Engineer: The target is an integron integrase from Endozoicomonas.

Target sequence: MLLGLYHVNELPHLSSLITYPCSRFYKIVLDYNRFLRTVFNPTHKLPVQLMYGSGLRLMECLRLRIKDIDFNRKAILVRSGKGNKDRVTVLPDPLIPGLKARISEVRFLHTMDKEAGFGEVWMPDSLAKKYPSEAKSLHWQYLFCSHKRSTDPRDGRERRHHIDNSTLQRAVKRAIKLSGIEKKGSCHTFRHSFATHLLDDGYDIRTVQELLGHKDLKTTQIYTHVLNRGGHAVKSPLCKI

Starting minibinder: MEEMIREAERLLEIVYKAGEPDLFIPGDLYLRLMIRAKARGGPEEEVYQYYKAFKKQVDDWRRENQ

Backbone model:
């Protein structure tokens, strides 16, 4: 039976505009539900959904604090590291119930930590000095905190840190391999799919690059006719699955 | 116009092999826009502007890593 002769409308990536071998990354998003079934650890599913649905880098996702999720504006504040500006990206509507449930789980762990004499989360030195009580507040806790406290090597204090990045990265690579969608893939595959799907939905490239946190180019002439779309709120590609 | 698209593909391959996703992802977007503009019969100036934007990103990256 010939699989690939199919309905072209049901395989839009083949219609297309794709002339580079990296088009294989495009497929992982077409089979998103099948991919998610190969993410066996349930604590990894929501981070993966955010990387695709909001265009987050792995470490941006893991470093999210509860305060960074704005349910009213349906936005996520992404704090950048050294030299880069913070950005705002979209909060996918389908993830709101799961995010609220995750915050409730963190609240429970935080309450138990405080009752046990812990409850501090790591904060950058400048923020720790400016807001000394905030390290014990719920809204500064990591959204994706570890199930265990550990000794922070920076100062020897026992804290509840975010889940390990290497563990999540390996789980994603394994899940992509097991899904059969892609031989090679990584957490960057989700950001790439987020970007290409928004471009395919007709959002201008400057808007897409702002959501991704890419540095701006001095290319105002290039974007003139694309920017005529105005200030319409961007919908996550996850909303269309 | 095909010459610009081929050069953009070469630049994208360089960036891909360098393992630079923050350069590769925008580069792939520009390449897609170049191909779309050509396919719809758009002016060569539009294709050139997408190419120039991507090439500037690559040139800036080379300077910062030299």
């Amino acid at each position: 039976m010939l699989l690939g002769l199919y309905h072209v409308n049901e395989l839009p990536h083949l219609s297309s505009l794709i002339t580079y071998p990296c088009s294989r990354f495009y497929k992982i998003v077409l089979d998103y539900n099948r991919f998610l079934r190969t993410v066996f650890n349930p604590t990894h599913k929501l981070p993966v959904q955010l990387m695709y649905g909001s265009g987050l880098r792995l470490m941006e996702c893991l470093r999210l604090r509860i305060k960074d999720i704005d349910f009213n504006r349906k936005a996520i504040l992404v704090r950048s590291g050294k030299g880069n500006k913070d950005r705002v990206t979209v909060l996918p509507d389908p993830l709101i119930p799961g995010l609220k449930a995750r915050i409730s789980e963190v609240r429970f762990l935080h309450t138990m930590d405080k009752e046990a004499g812990f409850g501090e989360v790591w904060m950058p030195d400048s923020l720790a000095k400016k807001y000394p009580s905030e390290a014990k507040s719920l809204h500064w806790q990591y959204l994706f905190c570890s199930h265990k406290r550990s000794t922070d090597p920076r100062d020897g204090r026992e804290r509840r840190h975010h889940i390990d990045n290497s563990t999540l990265q390996r789980a994603v690579k394994r899940a992509i391999k097991l899904s059969g969608i892609e031989k090679k893939g990584s957490c960057h595959t989700f950001r790439h799919s987020f970007a290409t799907h928004l471009l395919d939905d007709g959002y201008d490239i400057r808007t897409v690059q702002e959501l991704l946190g890419h540095k701006d180019l001095k290319t105002t002439q290039i974007y003139t006719h694309v920017l005529n779309r105005g200030g319409h709120a961007v919908k996550s590609p996850l909303c269309k699955i | 116009m095909e010459e610009m698209i081929r050069e953009a593909e070469r630049l994208l391959e360089i960036v891909y092999k360098a393992g630079e996703p923050d350069l590769f992802i925008p580069g792939d977007l520009y390449l897609r826009l170049m191909i779309r503009a050509k396919a719809r019969g758009g002016p060569e100036e539009e294709v050139y502007q997408y190419y120039k934007a991507f090439k500037k990103q690559v040139d800036d990256w080379r300077r910062e890593n030299q």

Analyst: All structures and binding outcomes here are model outputs, not measurements.

Engineer: The first round makes Tyr16→Glu and Ile35→Glu in the binder. Should it keep, gain or lose binding?

Analyst: It is predicted to lose a great deal, with no reliable bound arrangement. Binder Tyr16, in the first helix, rested against target Phe25, while Ile35, in the second, had no consistent partner. Both give way to charged side chains, and this pair cannot separate their effects.

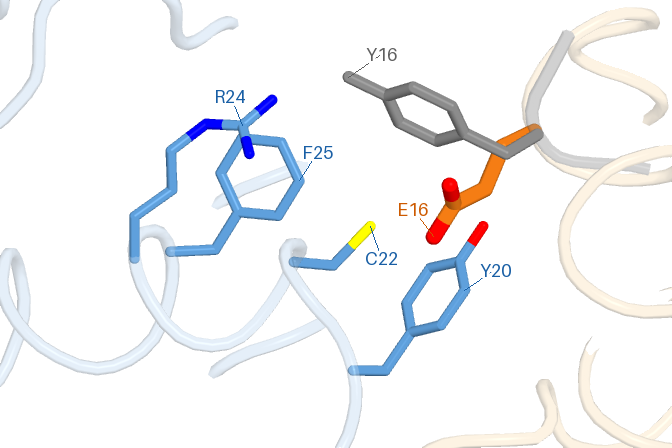
Tyr16→Glu overlaid on the earlier pose near target Arg24 and Phe25, with the old side chain gray, the new one orange and target residues blue. In every panel, a dashed line is a polar contact in that particular model; some don't hold up in repeat predictions, and the text doesn't count them.

Engineer: Does Tyr16→Glu alone bind more tightly than the starting design?

Analyst: No, predicted binding is essentially unchanged, so the starting design stays. The binder shifts, and its glutamate still touches target Phe25 while forming a salt bridge with target Arg24. The ring seems dispensable, which casts suspicion on Ile35→Glu or the combination in the previous round.

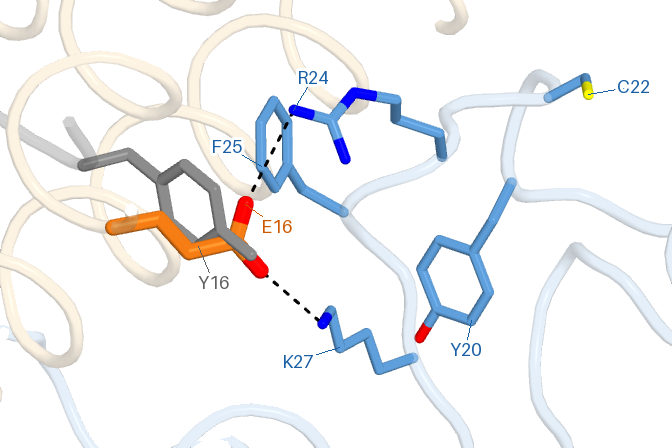
Tyr16→Glu beside target Arg24 and Phe25.

Engineer: Do Pro21→Tyr and Gly42→Ser impair binding?

Analyst: No, they improve predicted binding, and both carry forward. Binder Tyr21, in the second helix, meets target His188 as proline did, perhaps with a broader surface. Binder Leu29 also reaches target Val208. Loop position 42 has no lasting contact either way, but neither replacement can take sole credit.

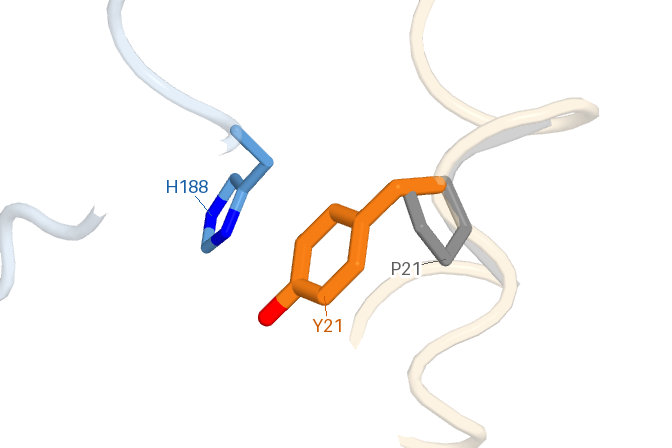
Pro21→Tyr beside target His188.

Engineer: What is expected from Glu13→Tyr with Asp22→Ile?

Analyst: A large predicted loss against the best design so far, with no dependable placement. Binder Glu13 paired with target Arg24 and touched target Phe25, while binder Asp22 bridged target Arg57 and Arg191. Neutral replacements cannot form those salt bridges, a plausible cause.

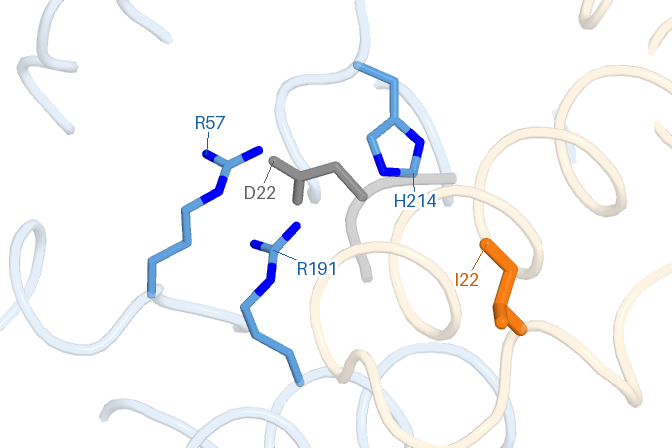
Asp22→Ile overlaid on the earlier pose near target Arg57, Arg191 and His214.

Engineer: Do Glu9→His and Leu12→Phe give tighter binding?

Analyst: No, modelled binding is far weaker, and the binder's position becomes uncertain. In its first helix, Glu9 only grazed target Cys22 and Phe25, while Leu12 lay against that phenylalanine. Either new ring might fit poorly.

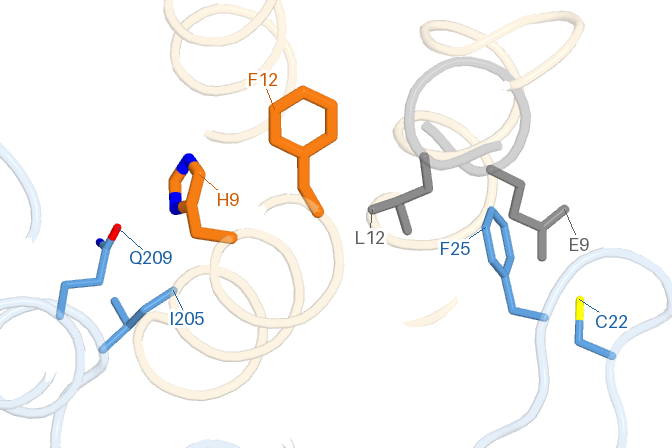
Glu9→His and Leu12→Phe overlaid on the earlier pose, with target Cys22, Phe25, Ile205 and Gln209.

Engineer: Does Leu12→Phe alone impair binding?

Analyst: Yes, severely in the prediction, again without a convincing complex, so it is enough to explain the previous loss. A rigid ring may crowd the space where the binder's leucine met target Phe25, or disturb the binder's own packing.

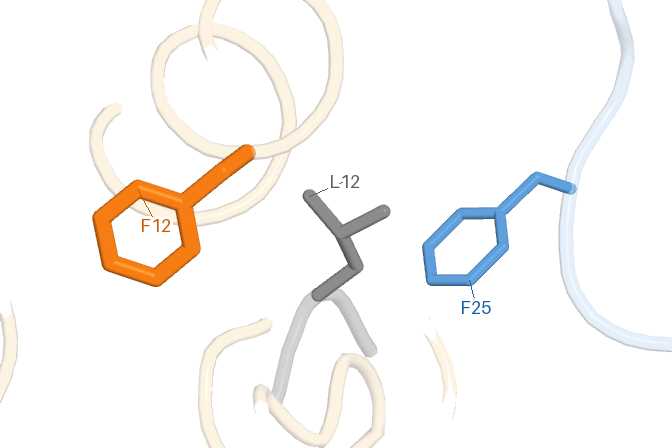
Leu12→Phe overlaid on the earlier pose near target Phe25.

Engineer: Would Tyr16→Phe with Arg32→Met keep, gain or lose binding?

Analyst: It is expected to lose heavily, with no trustworthy bound structure. Binder Tyr16 touched target Phe25, and binder Arg32 lay along target Thr196 and Leu199. Since position 16 earlier tolerated glutamate, losing the arginine seems the likelier cause, though that is an inference.

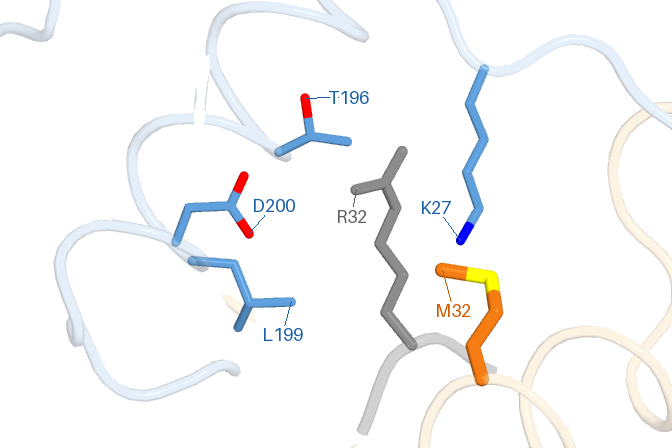
Arg32→Met overlaid on the earlier pose near target Thr196, Leu199 and Asp200.

Engineer: Does Arg36→Ser bind more tightly than the best design so far?

Analyst: No, predicted binding is weaker. Binder Arg36, late in the second helix, formed a salt bridge with target Asp200, while the short, neutral serine finds no regular partner. The binder shifts, its Arg32 meeting target Tyr20, but Glu13 loses target Arg24 and Leu29 leaves target Thr196. The long arginine probably steadies this end.

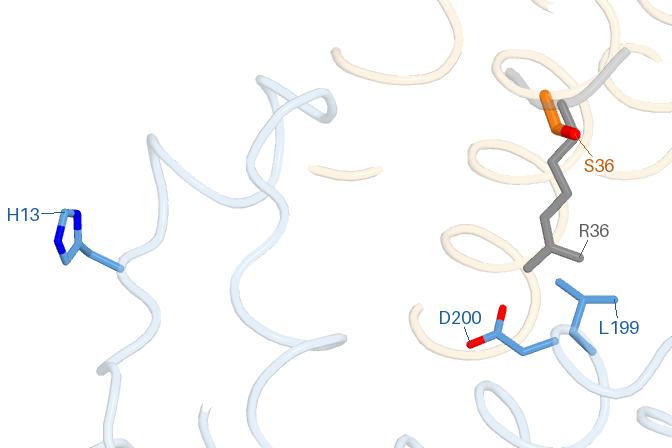
Arg36→Ser near target Leu199 and Asp200.

Engineer: Does Pro26→Asp impair binding?

Analyst: No, modelled binding improves, and this becomes the best design so far. The proline, in the binder's second helix, sat against target Gln209 and His214. Aspartate keeps that contact and hydrogen bonds to both, which probably suits these polar neighbours better. Binder Asp22 also reaches target His214, and binder Arg36 hydrogen bonds to the backbone of target Leu199.

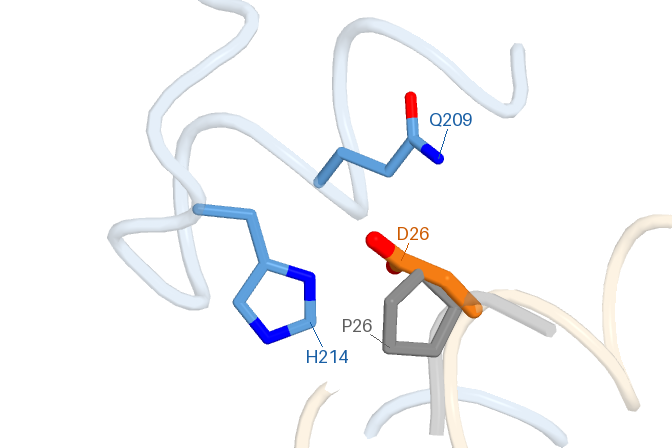
Pro26→Asp beside target Gln209 and His214.

Engineer: How is Asp22→Ile with Leu29→Met likely to fare?

Analyst: Predicted binding drops sharply, leaving no credible placement. Isoleucine cannot supply binder Asp22's salt bridges to target Arg57 and Arg191. Binder Leu29 nestled among target Ala195, Thr196, Leu199, Ile205 and Val208, a largely hydrophobic patch that flexible methionine may fill differently. Either replacement could be responsible.

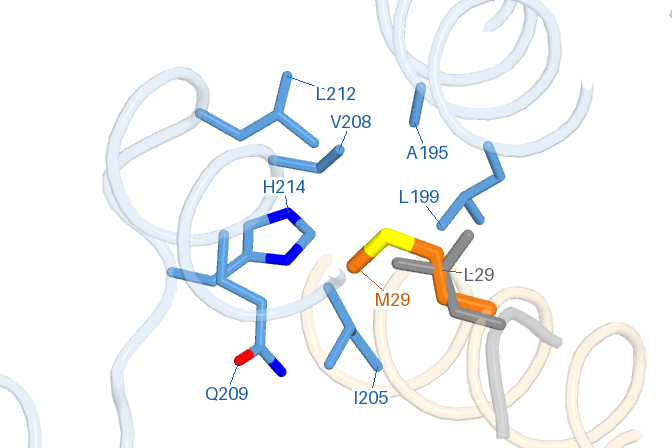
Leu29→Met near target Ala195, Leu199, Ile205 and Val208.

Engineer: Do Leu29→Ile and Tyr30→His tighten binding?

Analyst: No, computed binding is much weaker. Binder Ile29 keeps target Ala195, Leu199 and Ile205 but misses Thr196 and Val208, perhaps because it branches closer to the backbone. Binder His30 still touches target Ile205 but lacks the longer tyrosine's hydrogen bond to target Gln209. Both losses may contribute.

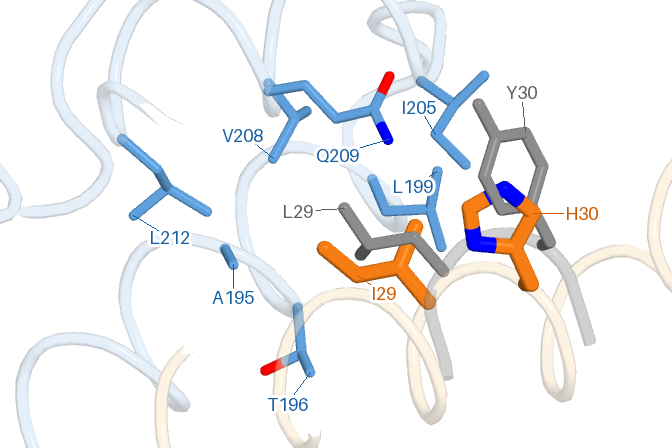
Leu29→Ile and Tyr30→His near target Thr196, Ile205, Val208 and Gln209.

Engineer: Does Arg62→Glu impair binding?

Analyst: No, predicted binding stays about level, and the replacement is not kept. Neither residue at this spot in the binder's third helix makes sustained target contact, which probably explains why reversing the charge matters little.

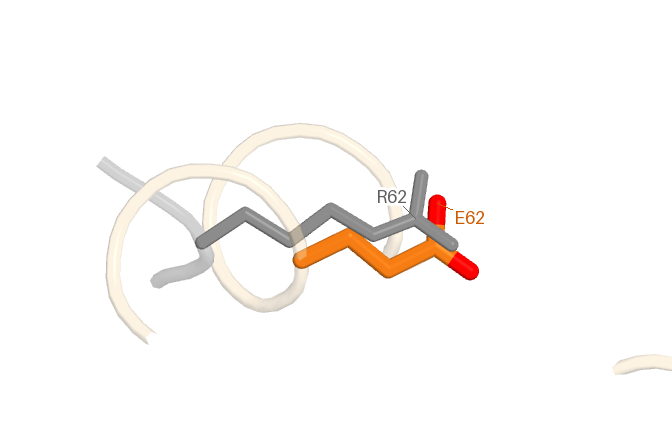
Arg62→Glu, with no target residue close enough to draw.

Engineer: Should Arg32→Glu keep, gain or lose binding?

Analyst: It is predicted to lose a great deal, with no well-supported complex. Binder Arg32 stretched across target Tyr26, Thr196 and Leu199. Glutamate, like the earlier methionine, lacks arginine's reach and positive charge, either of which may matter with target Asp200 nearby.

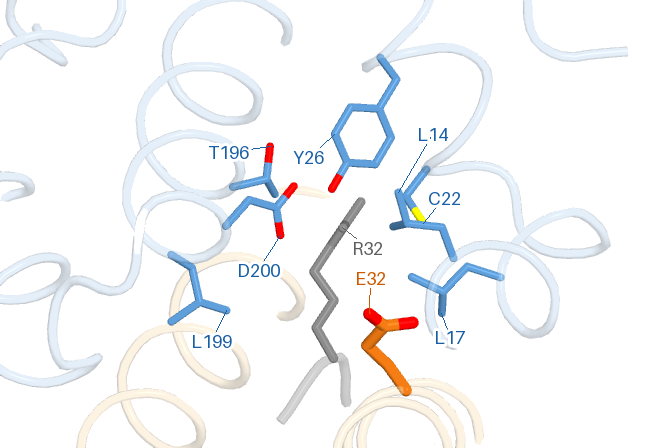
Arg32→Glu overlaid on the earlier pose near target Tyr26, Thr196, Leu199 and Asp200.

Engineer: Does Tyr21→Thr with Phe24→Gly bind more tightly?

Analyst: No, modelled binding is weaker. Binder Thr21 still meets target His188, but Gly24 loses the phenylalanine's contact with target Phe25 and His192, and may loosen the helix. The binder shifts, bringing its Ile5 and Glu9 against target Tyr20 and drawing its Arg32 off target Tyr26. The new contacts apparently do not make up for the missing rings.

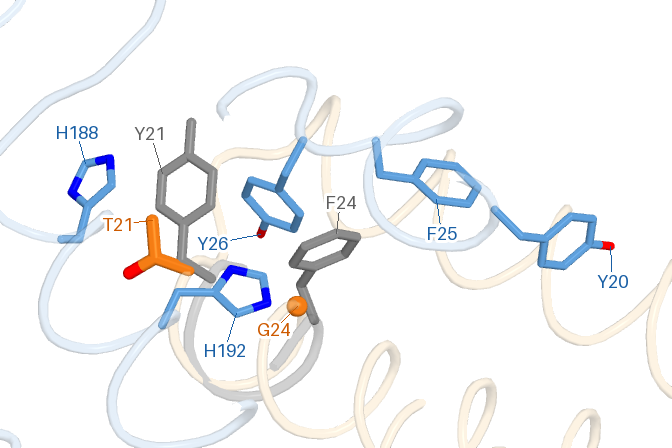
Tyr21→Thr and Phe24→Gly near target Phe25, His188 and His192.

Engineer: Do Tyr16→Asp and Asp22→Thr impair binding?

Analyst: Yes, greatly in the model. Binder position 16 now has no stable contact with either side chain. Binder Thr22 still touches target His214, but the salt bridges to target Arg57 and Arg191 vanish, the likelier cause. Binder Leu29 also leaves target Val208, although binder Glu9 pairs with target Arg24.

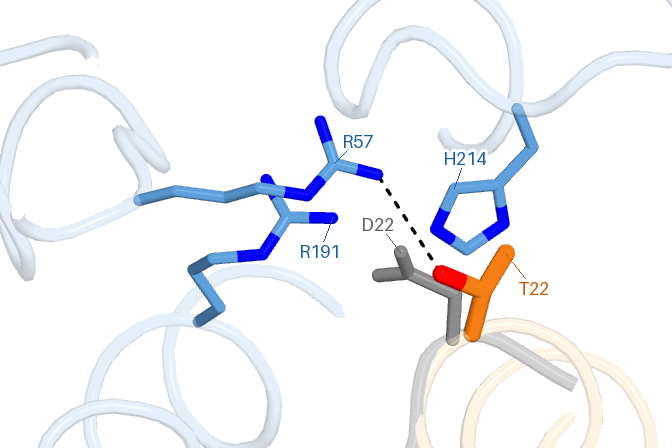
Asp22→Thr near target Arg57, Arg191 and His214.

Engineer: What is expected from Asp22→Asn with Leu33→Gly?

Analyst: A large predicted loss. Binder Asn22 hydrogen bonds to target Arg57 and Arg191, but lacks the charge for salt bridges. Binder Leu33 covered target Leu199 and Ile205, whereas glycine only brushes Ile205, and binder Leu29 loses target Thr196. Charge and hydrophobic cover go together, so their shares are unclear.

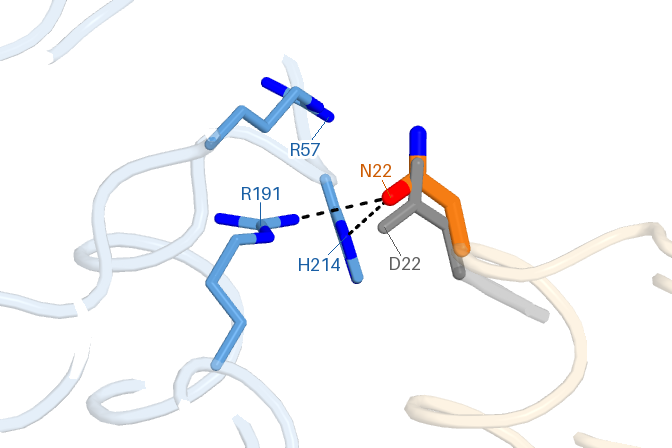
Asp22→Asn near target Arg57, Arg191 and His214.

Engineer: Do Tyr21→Pro and Ile35→Glu give tighter binding?

Analyst: No, predicted binding is far weaker. The binder shifts, the restored proline misses target His188, and binder Leu29 and Arg32 lose target Val208 and Tyr26 respectively. Both variants containing Glu35 fare badly, yet neither it nor isoleucine holds a steady target contact, so the contacts cannot explain its part.

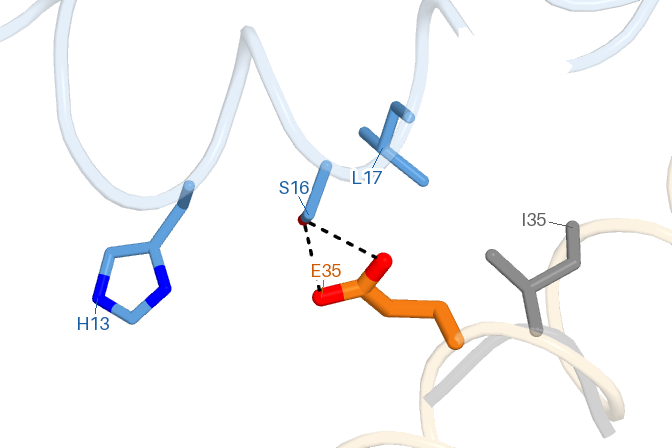
Ile35→Glu near target His13, Ser16 and Leu17, with the old binder overlaid on the new pose.

Engineer: Do Asp26→Ser and Leu33→His impair binding?

Analyst: Yes, the predicted loss is large. Binder Ser26 keeps the hydrogen bond to target Gln209 but loses His214, and the more polar binder His33 keeps target Leu199 but loses Ile205. The binder shifts, and its Arg36 gives up the backbone hydrogen bond to target Leu199. Both replacements plausibly contribute.

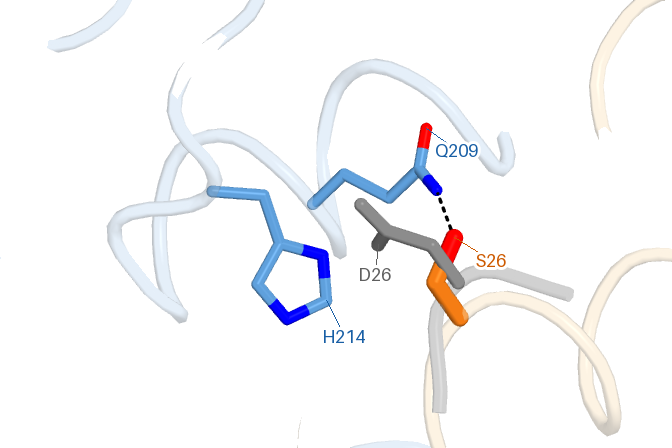
Asp26→Ser near target Gln209 and His214.

Engineer: Which design is best overall?

Analyst: The one carrying Pro21→Tyr, Gly42→Ser and Pro26→Asp. It is predicted to bind far better than the starting design, with a confidently modelled interface.

Final sequence: MEEMIREAERLLEIVYKAGEYDLFIDGDLYLRLMIRAKARGSPEEEVYQYYKAFKKQVDDWRRENQ

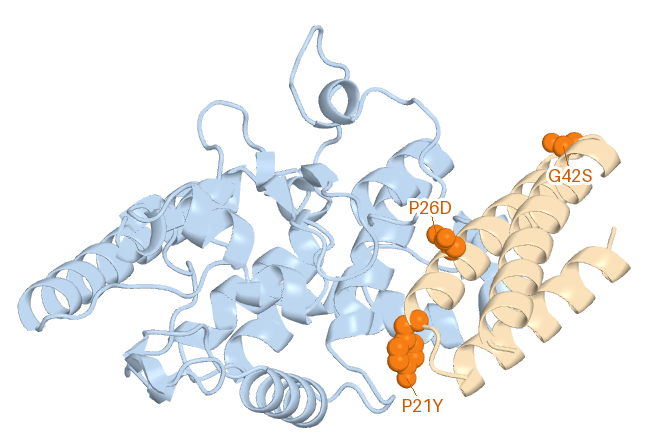
The final complex, with the target pale blue, the binder pale orange and side chains that differ from the start as orange spheres.

Engineer: What does this target want from a binder?

Analyst: The predictions favor an interface carried by the binder's second helix. One end is polar, with Asp22 facing target Arg57 and Arg191, and Asp26 hydrogen bonding to target Gln209 and His214. Around them, aromatic Tyr21 meets target His188, Phe24 meets target Phe25 and His192, and Ile25 and Asp28 also engage target His192.

Further along, they favor leucines at binder positions 29 and 33 over the patch around target Leu199 and Ile205, and Tyr30 reaching target Gln209. Long, positive arginines suit binder positions 32 and 36, beside target Leu199.

The clearest binder replacements to avoid are phenylalanine at 12, glutamate at 32 and serine at 36, each predicted to weaken binding alone. Neutral residues at 22, glutamate at 35 and replacements at 24, 29, 30 or 33 also look unfavorable, though they appear only in pairs. Positions 16 and 62 tolerate glutamate without a predicted gain.